The binder covered a helix of the target and the strands and loops beside it, a surface where hydrophobic side chains lay among polar and charged ones. The target was a 4Fe-4S ferredoxin-type domain-containing protein from an Anaerolineae bacterium, and the binder was a nanobody (VHH). Nothing was measured in the laboratory; all structures and effects on binding were computed.

Target sequence: MAKRRGLVVNLERCTGCFACEVACKQEHNLPEGEKWIHVETLGPYEVNGELAMDFVPLATDKCDFCKSRVAAGREPFCVETCPTQALALHDEEQILCLLRTGPRIQICKMGD

Starting nanobody: EVQLVESGGGLVQAGGSLRLSCVASGIIDDYSFLAWYRQPPGNERDWVATIYRDREFYADSVKGRFTVSRDNAKNTLYLQMNSLEPEDTATYYCWDEGYNIWGQGTLVTVSS

Backbone model:
């Protein structure tokens, strides 16, 4: 059975810069207003009397994990362009490893 | 280009010890997410241990016998393996999640 992969984000590294949206649009030549990955803003919420926010890239069902790039030995363009290495395409074993470190990891999309 | 190189593998008798090293050509610090995996002959790759910030995690099969650590000044990840069993025979790989890179592996053979 082929090993499943997922696009994941380390919320401790993501700054909400939107580079992943731009890269995805550029790679797939998406029409205006169409996004295969979208940065959600969570919050503001209160933590110990201070306001906090999180930024979470989430992929839609149209995301194909940049299969043409990956077939050529490259990373998805959203991953390649991420300036803080917050986004990664990992297999199930790697994702389980990440999840053991706590809730600060979010799965953006799991593949089949 | 960041690279990881494992070393320290070899042939050891059951009950013995080995210390594996993984030297990175890039920077390793406390925020690097670093893991050891192993691939037994004819089997799939299995997670072994992870170090991230001040936390260490271990697969059930190695708890109490293996210790993961790092020396940030030397950009090196270590795996101390004690009380080795024949079932620990595998090629051991290190993984740096942020760069999403693997080393080429070091073979550990545990004879009975």
């Amino acid at each position: 059975m082929a090993k499943r992969r997922g696009l994941v984000v380390n919320l401790e590294r993501c700054t909400g810069c939107f580079a992943c949206e731009v890269a995805c649009k550029q790679e797939h030549n998406l029409p205006e207003g169409e996004k295969w990955i979208h940065v959600e803003t969570l919050g503001p919420y209160e933590v110990n009397g201070e306001l906090a926010m999180d930024f979470v890239p989430l992929a839609t069902d149209k995301c194909d994990f940049c299969k043409s790039r990956v077939a050529a030995g490259r990373e998805p363009f959203c991953v390649e362009t991420c300036p803080t290495q917050a986004l990664a395409l990992h297999d199930e074993e790697q994702i389980l490893c990440l999840l053991r470190t706590g809730p600060r990891i979010q799965i953006c999309k799991m593949g089949d | 280009e960041v690279q990881l190189v494992e070393s320290g593998g070899g042939l050891v008798q059951a009950g013995g010890s080995l210390r594996l090293s993984c030297v990175a050509s890039g920077i390793i610090d406390d925020y690097s997410f670093l893991a050891w995996y192993r691939q037994p002959p004819g089997n799939e790759r299995d997670w072994v241990a992870t170090i991230y910030r001040d936390r260490e995690f271990y697969a059930d099969s190695v708890k109490g016998r293996f210790t993961v650590s790092r020396d940030n000044a030397k950009n090196t990840l270590y795996l101390q393996m004690n009380s080795l069993e024949p079932e620990d025979t595998a090629t051991y790989y290190c993984w740096d999640e942020g760069y999403n890179i693997w080393g080429q592996g070091t073979l550990v053979t545990v004879s009975s």

Residues were numbered sequentially along each chain, without an antibody scheme. At the start, the binder's Phe33, Trp47, Phe57, Trp95 and Trp102 lay along the target helix from Gln94 to Thr101. CDR3 met target His90 on a strand, while CDR2 and CDR1 reached the target loop residues Glu12 and Arg13. Each trial was made from, and compared with, the best design so far, called the baseline.

The first trial, R53E in CDR2, was predicted to weaken binding relative to the baseline. Binder Arg53 had formed a salt bridge with target Glu12. The variant could not be placed reliably, but reversing the charge probably turned an attraction into a repulsion.

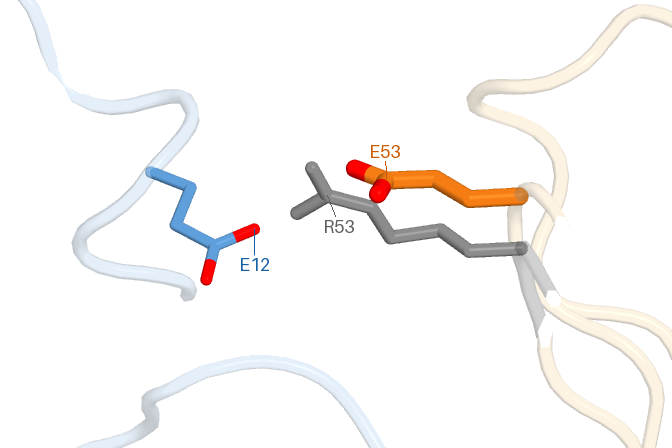
R53E beside target Glu12, with the old side chain in gray, the new one in orange and the target in blue. These views use one predicted model apiece and draw its polar contacts as dashes; only those that persist from model to model count as bonds in the text.

Judged against the baseline, N100S in CDR3 diminished predicted binding. Binder Asn100 had both hydrogen-bonded to target His90 and rested against it. Serine is also polar but may have been too short to do both, although no dependable pose emerged to show this.

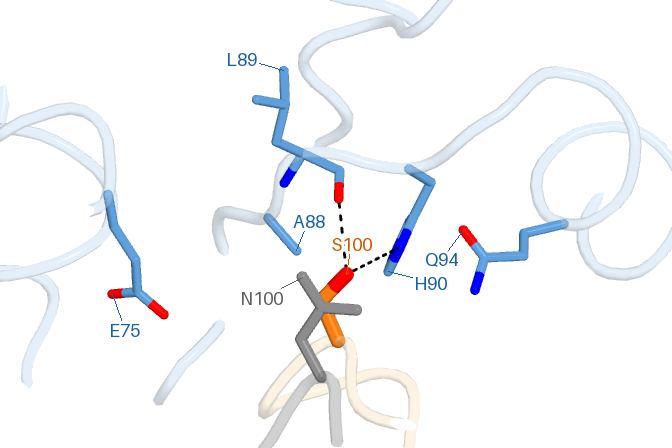
N100S among target Leu89, His90 and Gln94.

Versus the baseline, a variant combining D29S in CDR1 with E97K in CDR3 was modelled to bind worse. Binder Asp29 had lacked a steady partner, whereas Glu97 had formed a salt bridge with target Arg13, hydrogen-bonded to His90 and lain against His90 and Leu98. A lysine near Arg13 was the likelier cause, but the pose was uncertain and the edits were not separated.

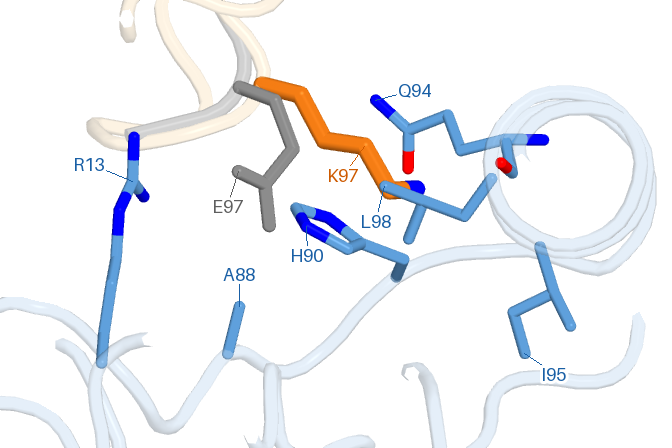
E97K laid onto the baseline pose, with target Arg13, His90 and Leu98.

There was reason to expect that N100K made binding weaker. It replaced the compact amide against target His90 with a long, flexible cation, plausibly a poor fit for a close hydrogen bond. The lysine's own contacts remained unresolved.

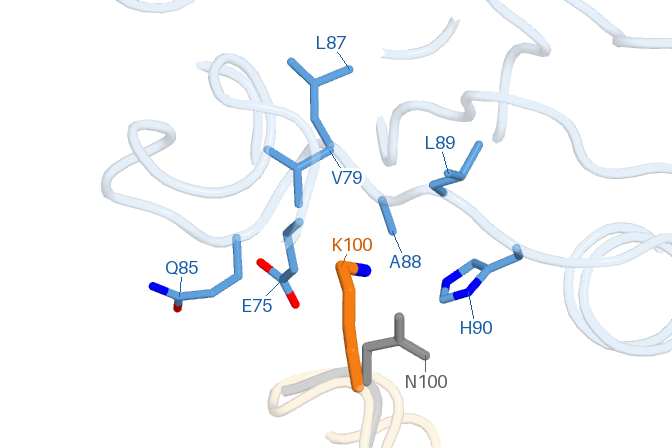
N100K laid onto the baseline pose, with target Glu75, Leu89 and His90.

In the computational screen, E97N was predicted to weaken binding. Asparagine can still form hydrogen bonds, but it lacks the charge and reach with which binder Glu97 had engaged target Arg13 and His90. Without a settled pose, the two losses could not be told apart.

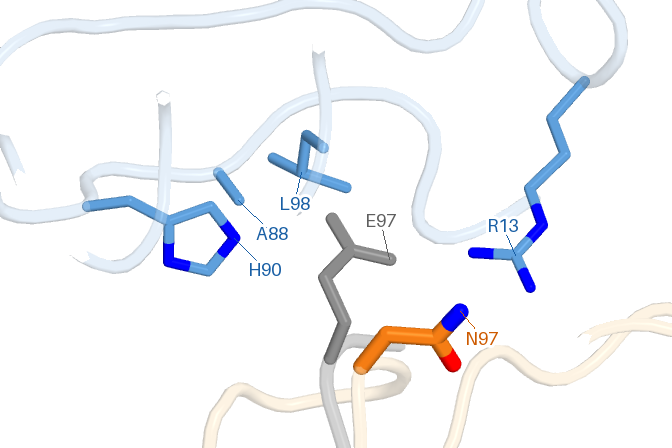
E97N laid onto the baseline pose, with target Arg13, His90 and Leu98.

For E97Y, the prediction was weaker binding than the baseline. An aromatic ring might in principle have lain against target His90 and Leu98, but no convincing arrangement was found. Taken with the lysine and asparagine variants, this suggested that the site preferred an acidic side chain.

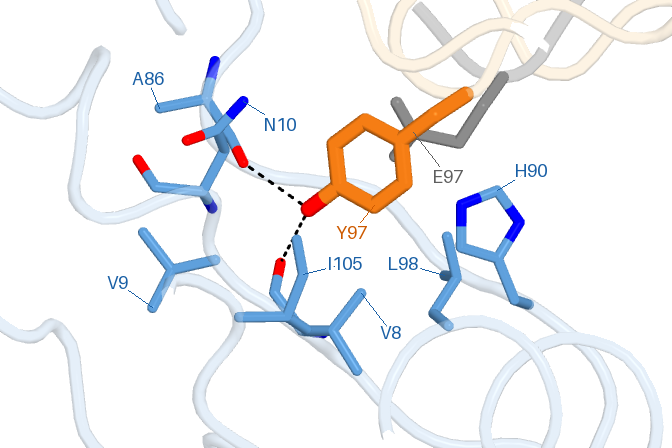
E97Y among target Asn10, His90 and Leu98.

Set against the baseline, N100I conferred poorer predicted binding. Isoleucine is close to asparagine in size, but its branched hydrocarbon cannot hydrogen-bond to target His90. Although its placement was unclear, the three replacements together implied that both the length and the polarity of the amide mattered.

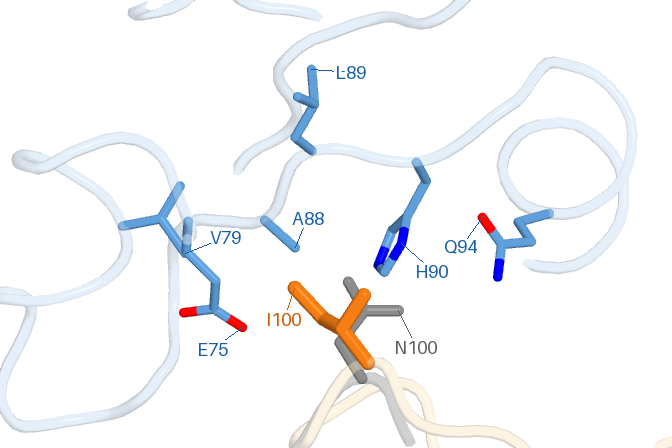
N100I laid onto the baseline pose, with target Leu89, His90 and Gln94.

Compared with the baseline, W95K in CDR3 was expected to bind worse. Binder Trp95 had spread its ring system over target His90 and Gln94. Lysine offers no such flat face and is costly to bury, which may explain why the variant found no clear binding position.

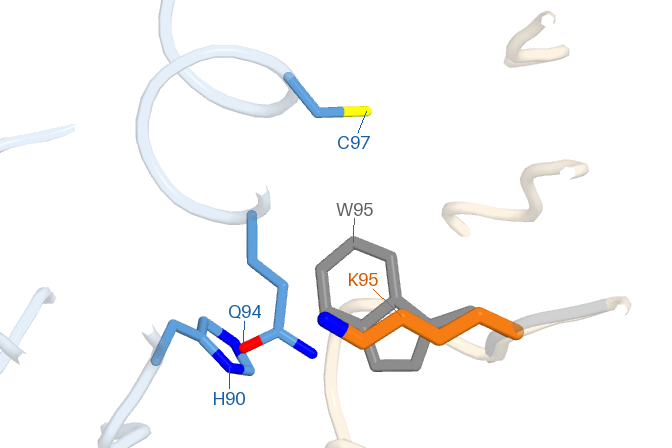
W95K laid onto the baseline pose, with target His90, Gln94 and Cys97.

The calculations gave reason to expect weaker binding from W95F. Phenylalanine kept an aromatic ring where tryptophan had covered target His90 and Gln94, yet it yielded no reliable complex. The site apparently needed more than aromatic character, perhaps the full area of the indole. The starting design was still the baseline.

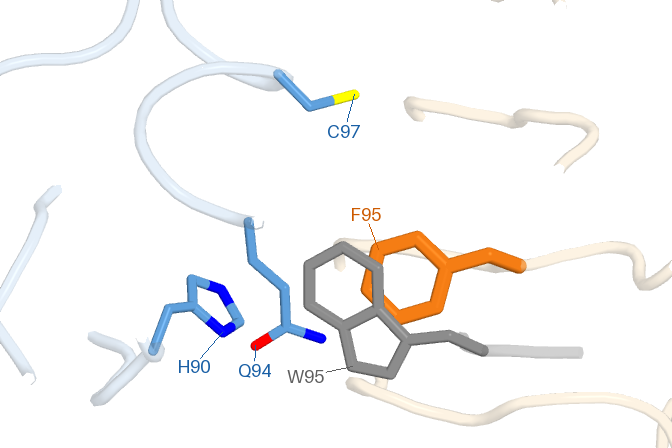
W95F beside target His90, Gln94 and Cys97.

In the screen, Y52N in CDR2 was predicted to strengthen binding. Binder Tyr52 had hydrogen-bonded to target Glu12, whereas Asn52 had no lasting contact, and the nanobody shifted. Binder Asp29 gained a salt bridge with target Arg13, and binder Tyr31 moved its backbone hydrogen bond from Arg13 to target Asn10 and settled against Glu12. These CDR1 contacts may have outweighed the losses, which included that of binder Phe33 with target Cys97. The edit was carried forward.

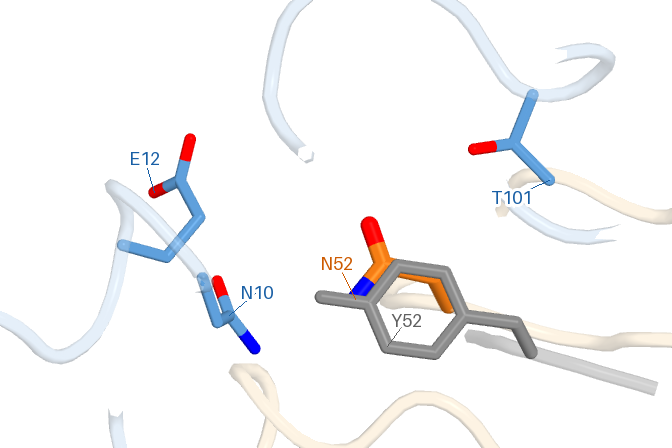
Y52N with target Asn10, Glu12 and Thr101.

For F57D in CDR2 together with G98P in CDR3, the prediction was far weaker binding than the new baseline. Binder Phe57 had rested on target Thr101, while Gly98 had only grazed target Gln85. No trustworthy pose resulted. Aspartate removed a nonpolar surface and proline may have distorted CDR3, but this trial alone could not apportion the loss.

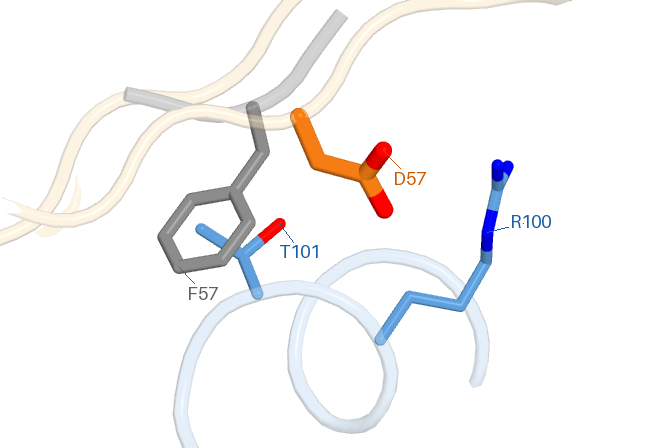
F57D, from the paired edit, beside target Arg100 and Thr101.

Judged against the baseline, F57D alone diminished predicted binding. Its pose was also uncertain, but a small charged group was presumably a poor substitute for the ring on target Thr101. The loss was smaller than for the pair, suggesting that G98P had added harm of its own.

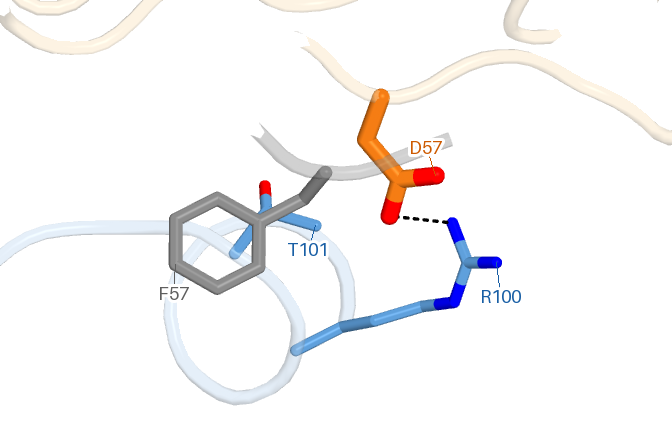
F57D alone beside target Arg100 and Thr101.

Versus the baseline, the CDR2 pair T50S and F57P was modelled to bind better. Binder Thr50 had scarcely reached target Thr101, whereas Ser50 lay against it and formed a hydrogen bond. Pro57 kept the contact with Thr101 and added one with target Arg100. Binder Asn52 and Arg55 also closed onto Thr101, although Arg55 and Glu97 each lost a hydrogen bond involving backbone, and Phe33 left target Asn10. Smaller side chains may have let CDR2 sit closer to the helix. Both edits were kept, and neither could be credited alone.

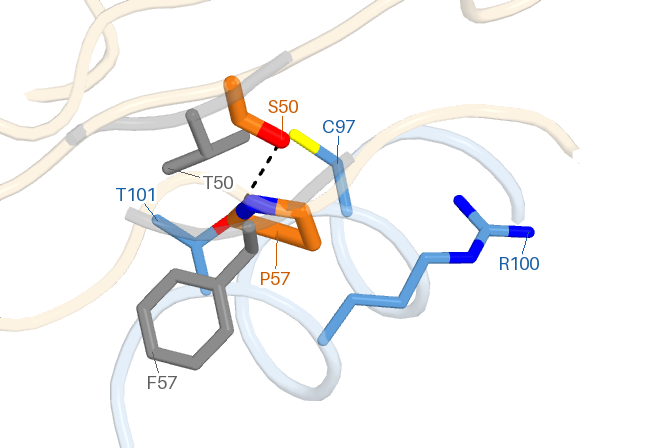
T50S and F57P with target Cys97, Arg100 and Thr101.

There was reason to expect that P57D made binding weaker. Binder Asp57 still touched target Thr101 and even formed a salt bridge with Arg100, against which proline had simply rested. Elsewhere, binder Asn52 moved from Thr101 to target Gly102, and binder Tyr31 lost its backbone hydrogen bond to Asn10. The ion pair perhaps failed to repay the cost of stripping water from aspartate, consistent with F57D.

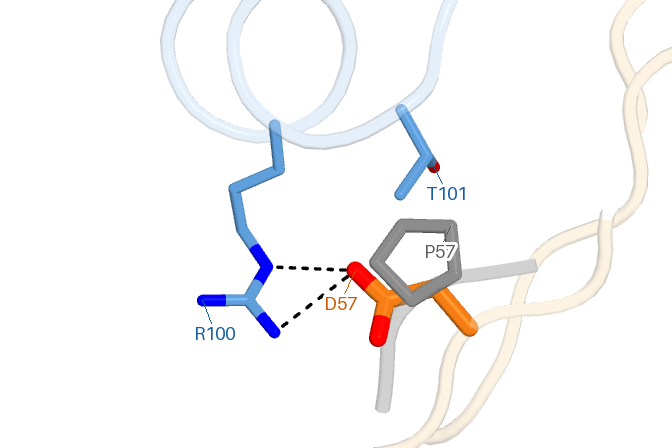
P57D beside target Arg100 and Thr101.

In the screen, the reversion N52Y was predicted to strengthen binding. Binder Asn52 had leaned on target Thr101; tyrosine regained the hydrogen bond to target Glu12 and lay against Glu12 and Pro103. Binder Phe33 also reached Pro103, while the CDR1 contacts gained with Y52N disappeared. Since Ser50 and Pro57 were the only intervening changes, the preference at position 52 appeared to depend on these neighbours. Tyr52 entered the baseline.

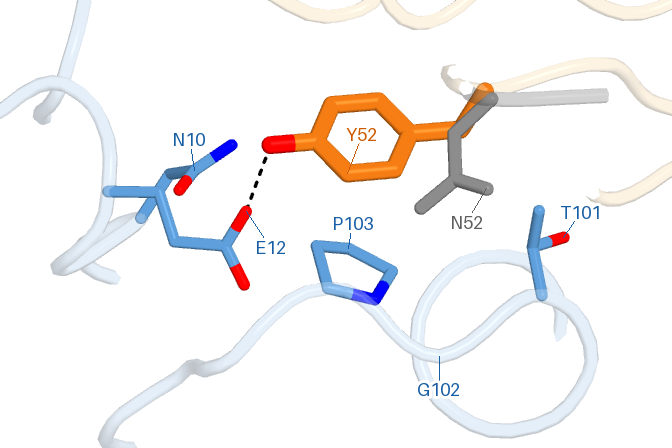
N52Y among target Glu12, Thr101 and Pro103.

For Y31R in CDR1, the prediction was weaker binding than the baseline. Binder Tyr31 had hydrogen-bonded through its backbone to target Arg13, and Arg31 instead brought a second positive charge close to it. Binder Phe33 and Trp95 gained some packing, but Phe33 left target Thr101 and Ser50 lost its hydrogen bond there. Repulsion plausibly unsettled the wider interface.

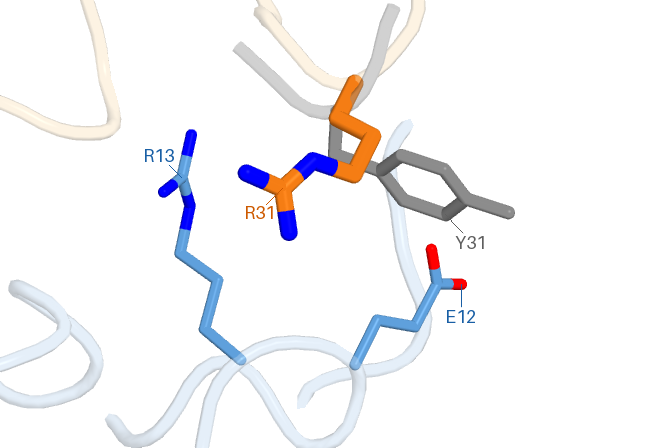
Y31R beside target Glu12 and Arg13.

Judged against the baseline, S32T in CDR1 conferred improved predicted binding and was kept. Serine and threonine alike only brushed target Arg13, so the contacts did not explain the gain.

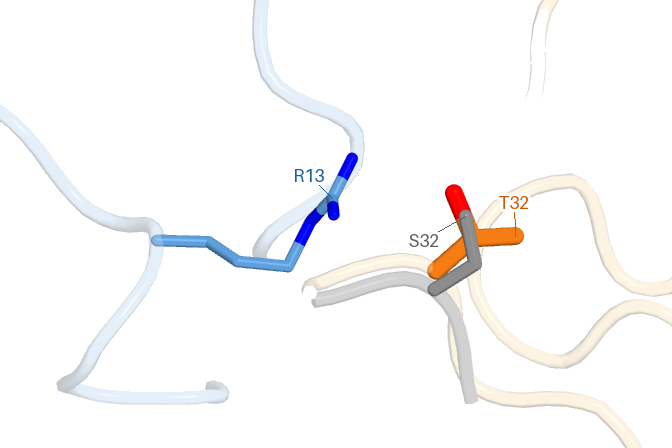
S32T beside target Arg13.

The best design overall thus carried S32T, T50S and F57P. It was predicted to bind far better than the starting nanobody, and its interface was modelled with confidence.

Final nanobody: EVQLVESGGGLVQAGGSLRLSCVASGIIDDYTFLAWYRQPPGNERDWVASIYRDREPYADSVKGRFTVSRDNAKNTLYLQMNSLEPEDTATYYCWDEGYNIWGQGTLVTVSS

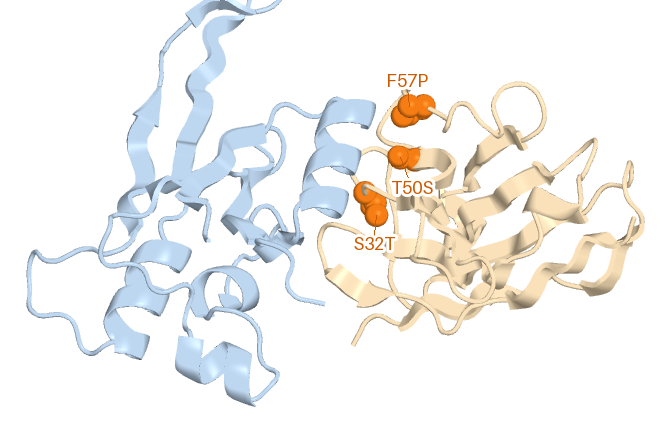
The final complex, with the target in pale blue, the binder in pale orange and the side chains changed by S32T, T50S and F57P as orange spheres.

Taken together, the predictions favored a binder that covered the target helix with aromatic side chains and met the adjoining strand and loop with well-fitted polar ones. Binder Phe33, Tyr37, Trp47 and Trp95 gathered around target Cys97. At target His90, the preferred binder residues were a large indole at 95, a glutamate at 97 and a short amide at 100, although the salt bridge from Glu97 to Arg13 was absent from the final model. Target Thr101 was best served by a small hydroxyl at binder position 50 combined with proline at 57. In that setting target Glu12 was matched by binder Tyr52 alongside the positive Arg53, and threonine was preferred at 32 for reasons left unclear. The predictions disfavored acids at binder positions 53 and 57, positive charge at 31 and probably 97 near target Arg13, probably proline at 98, and every replacement tried for Trp95, Glu97 or Asn100.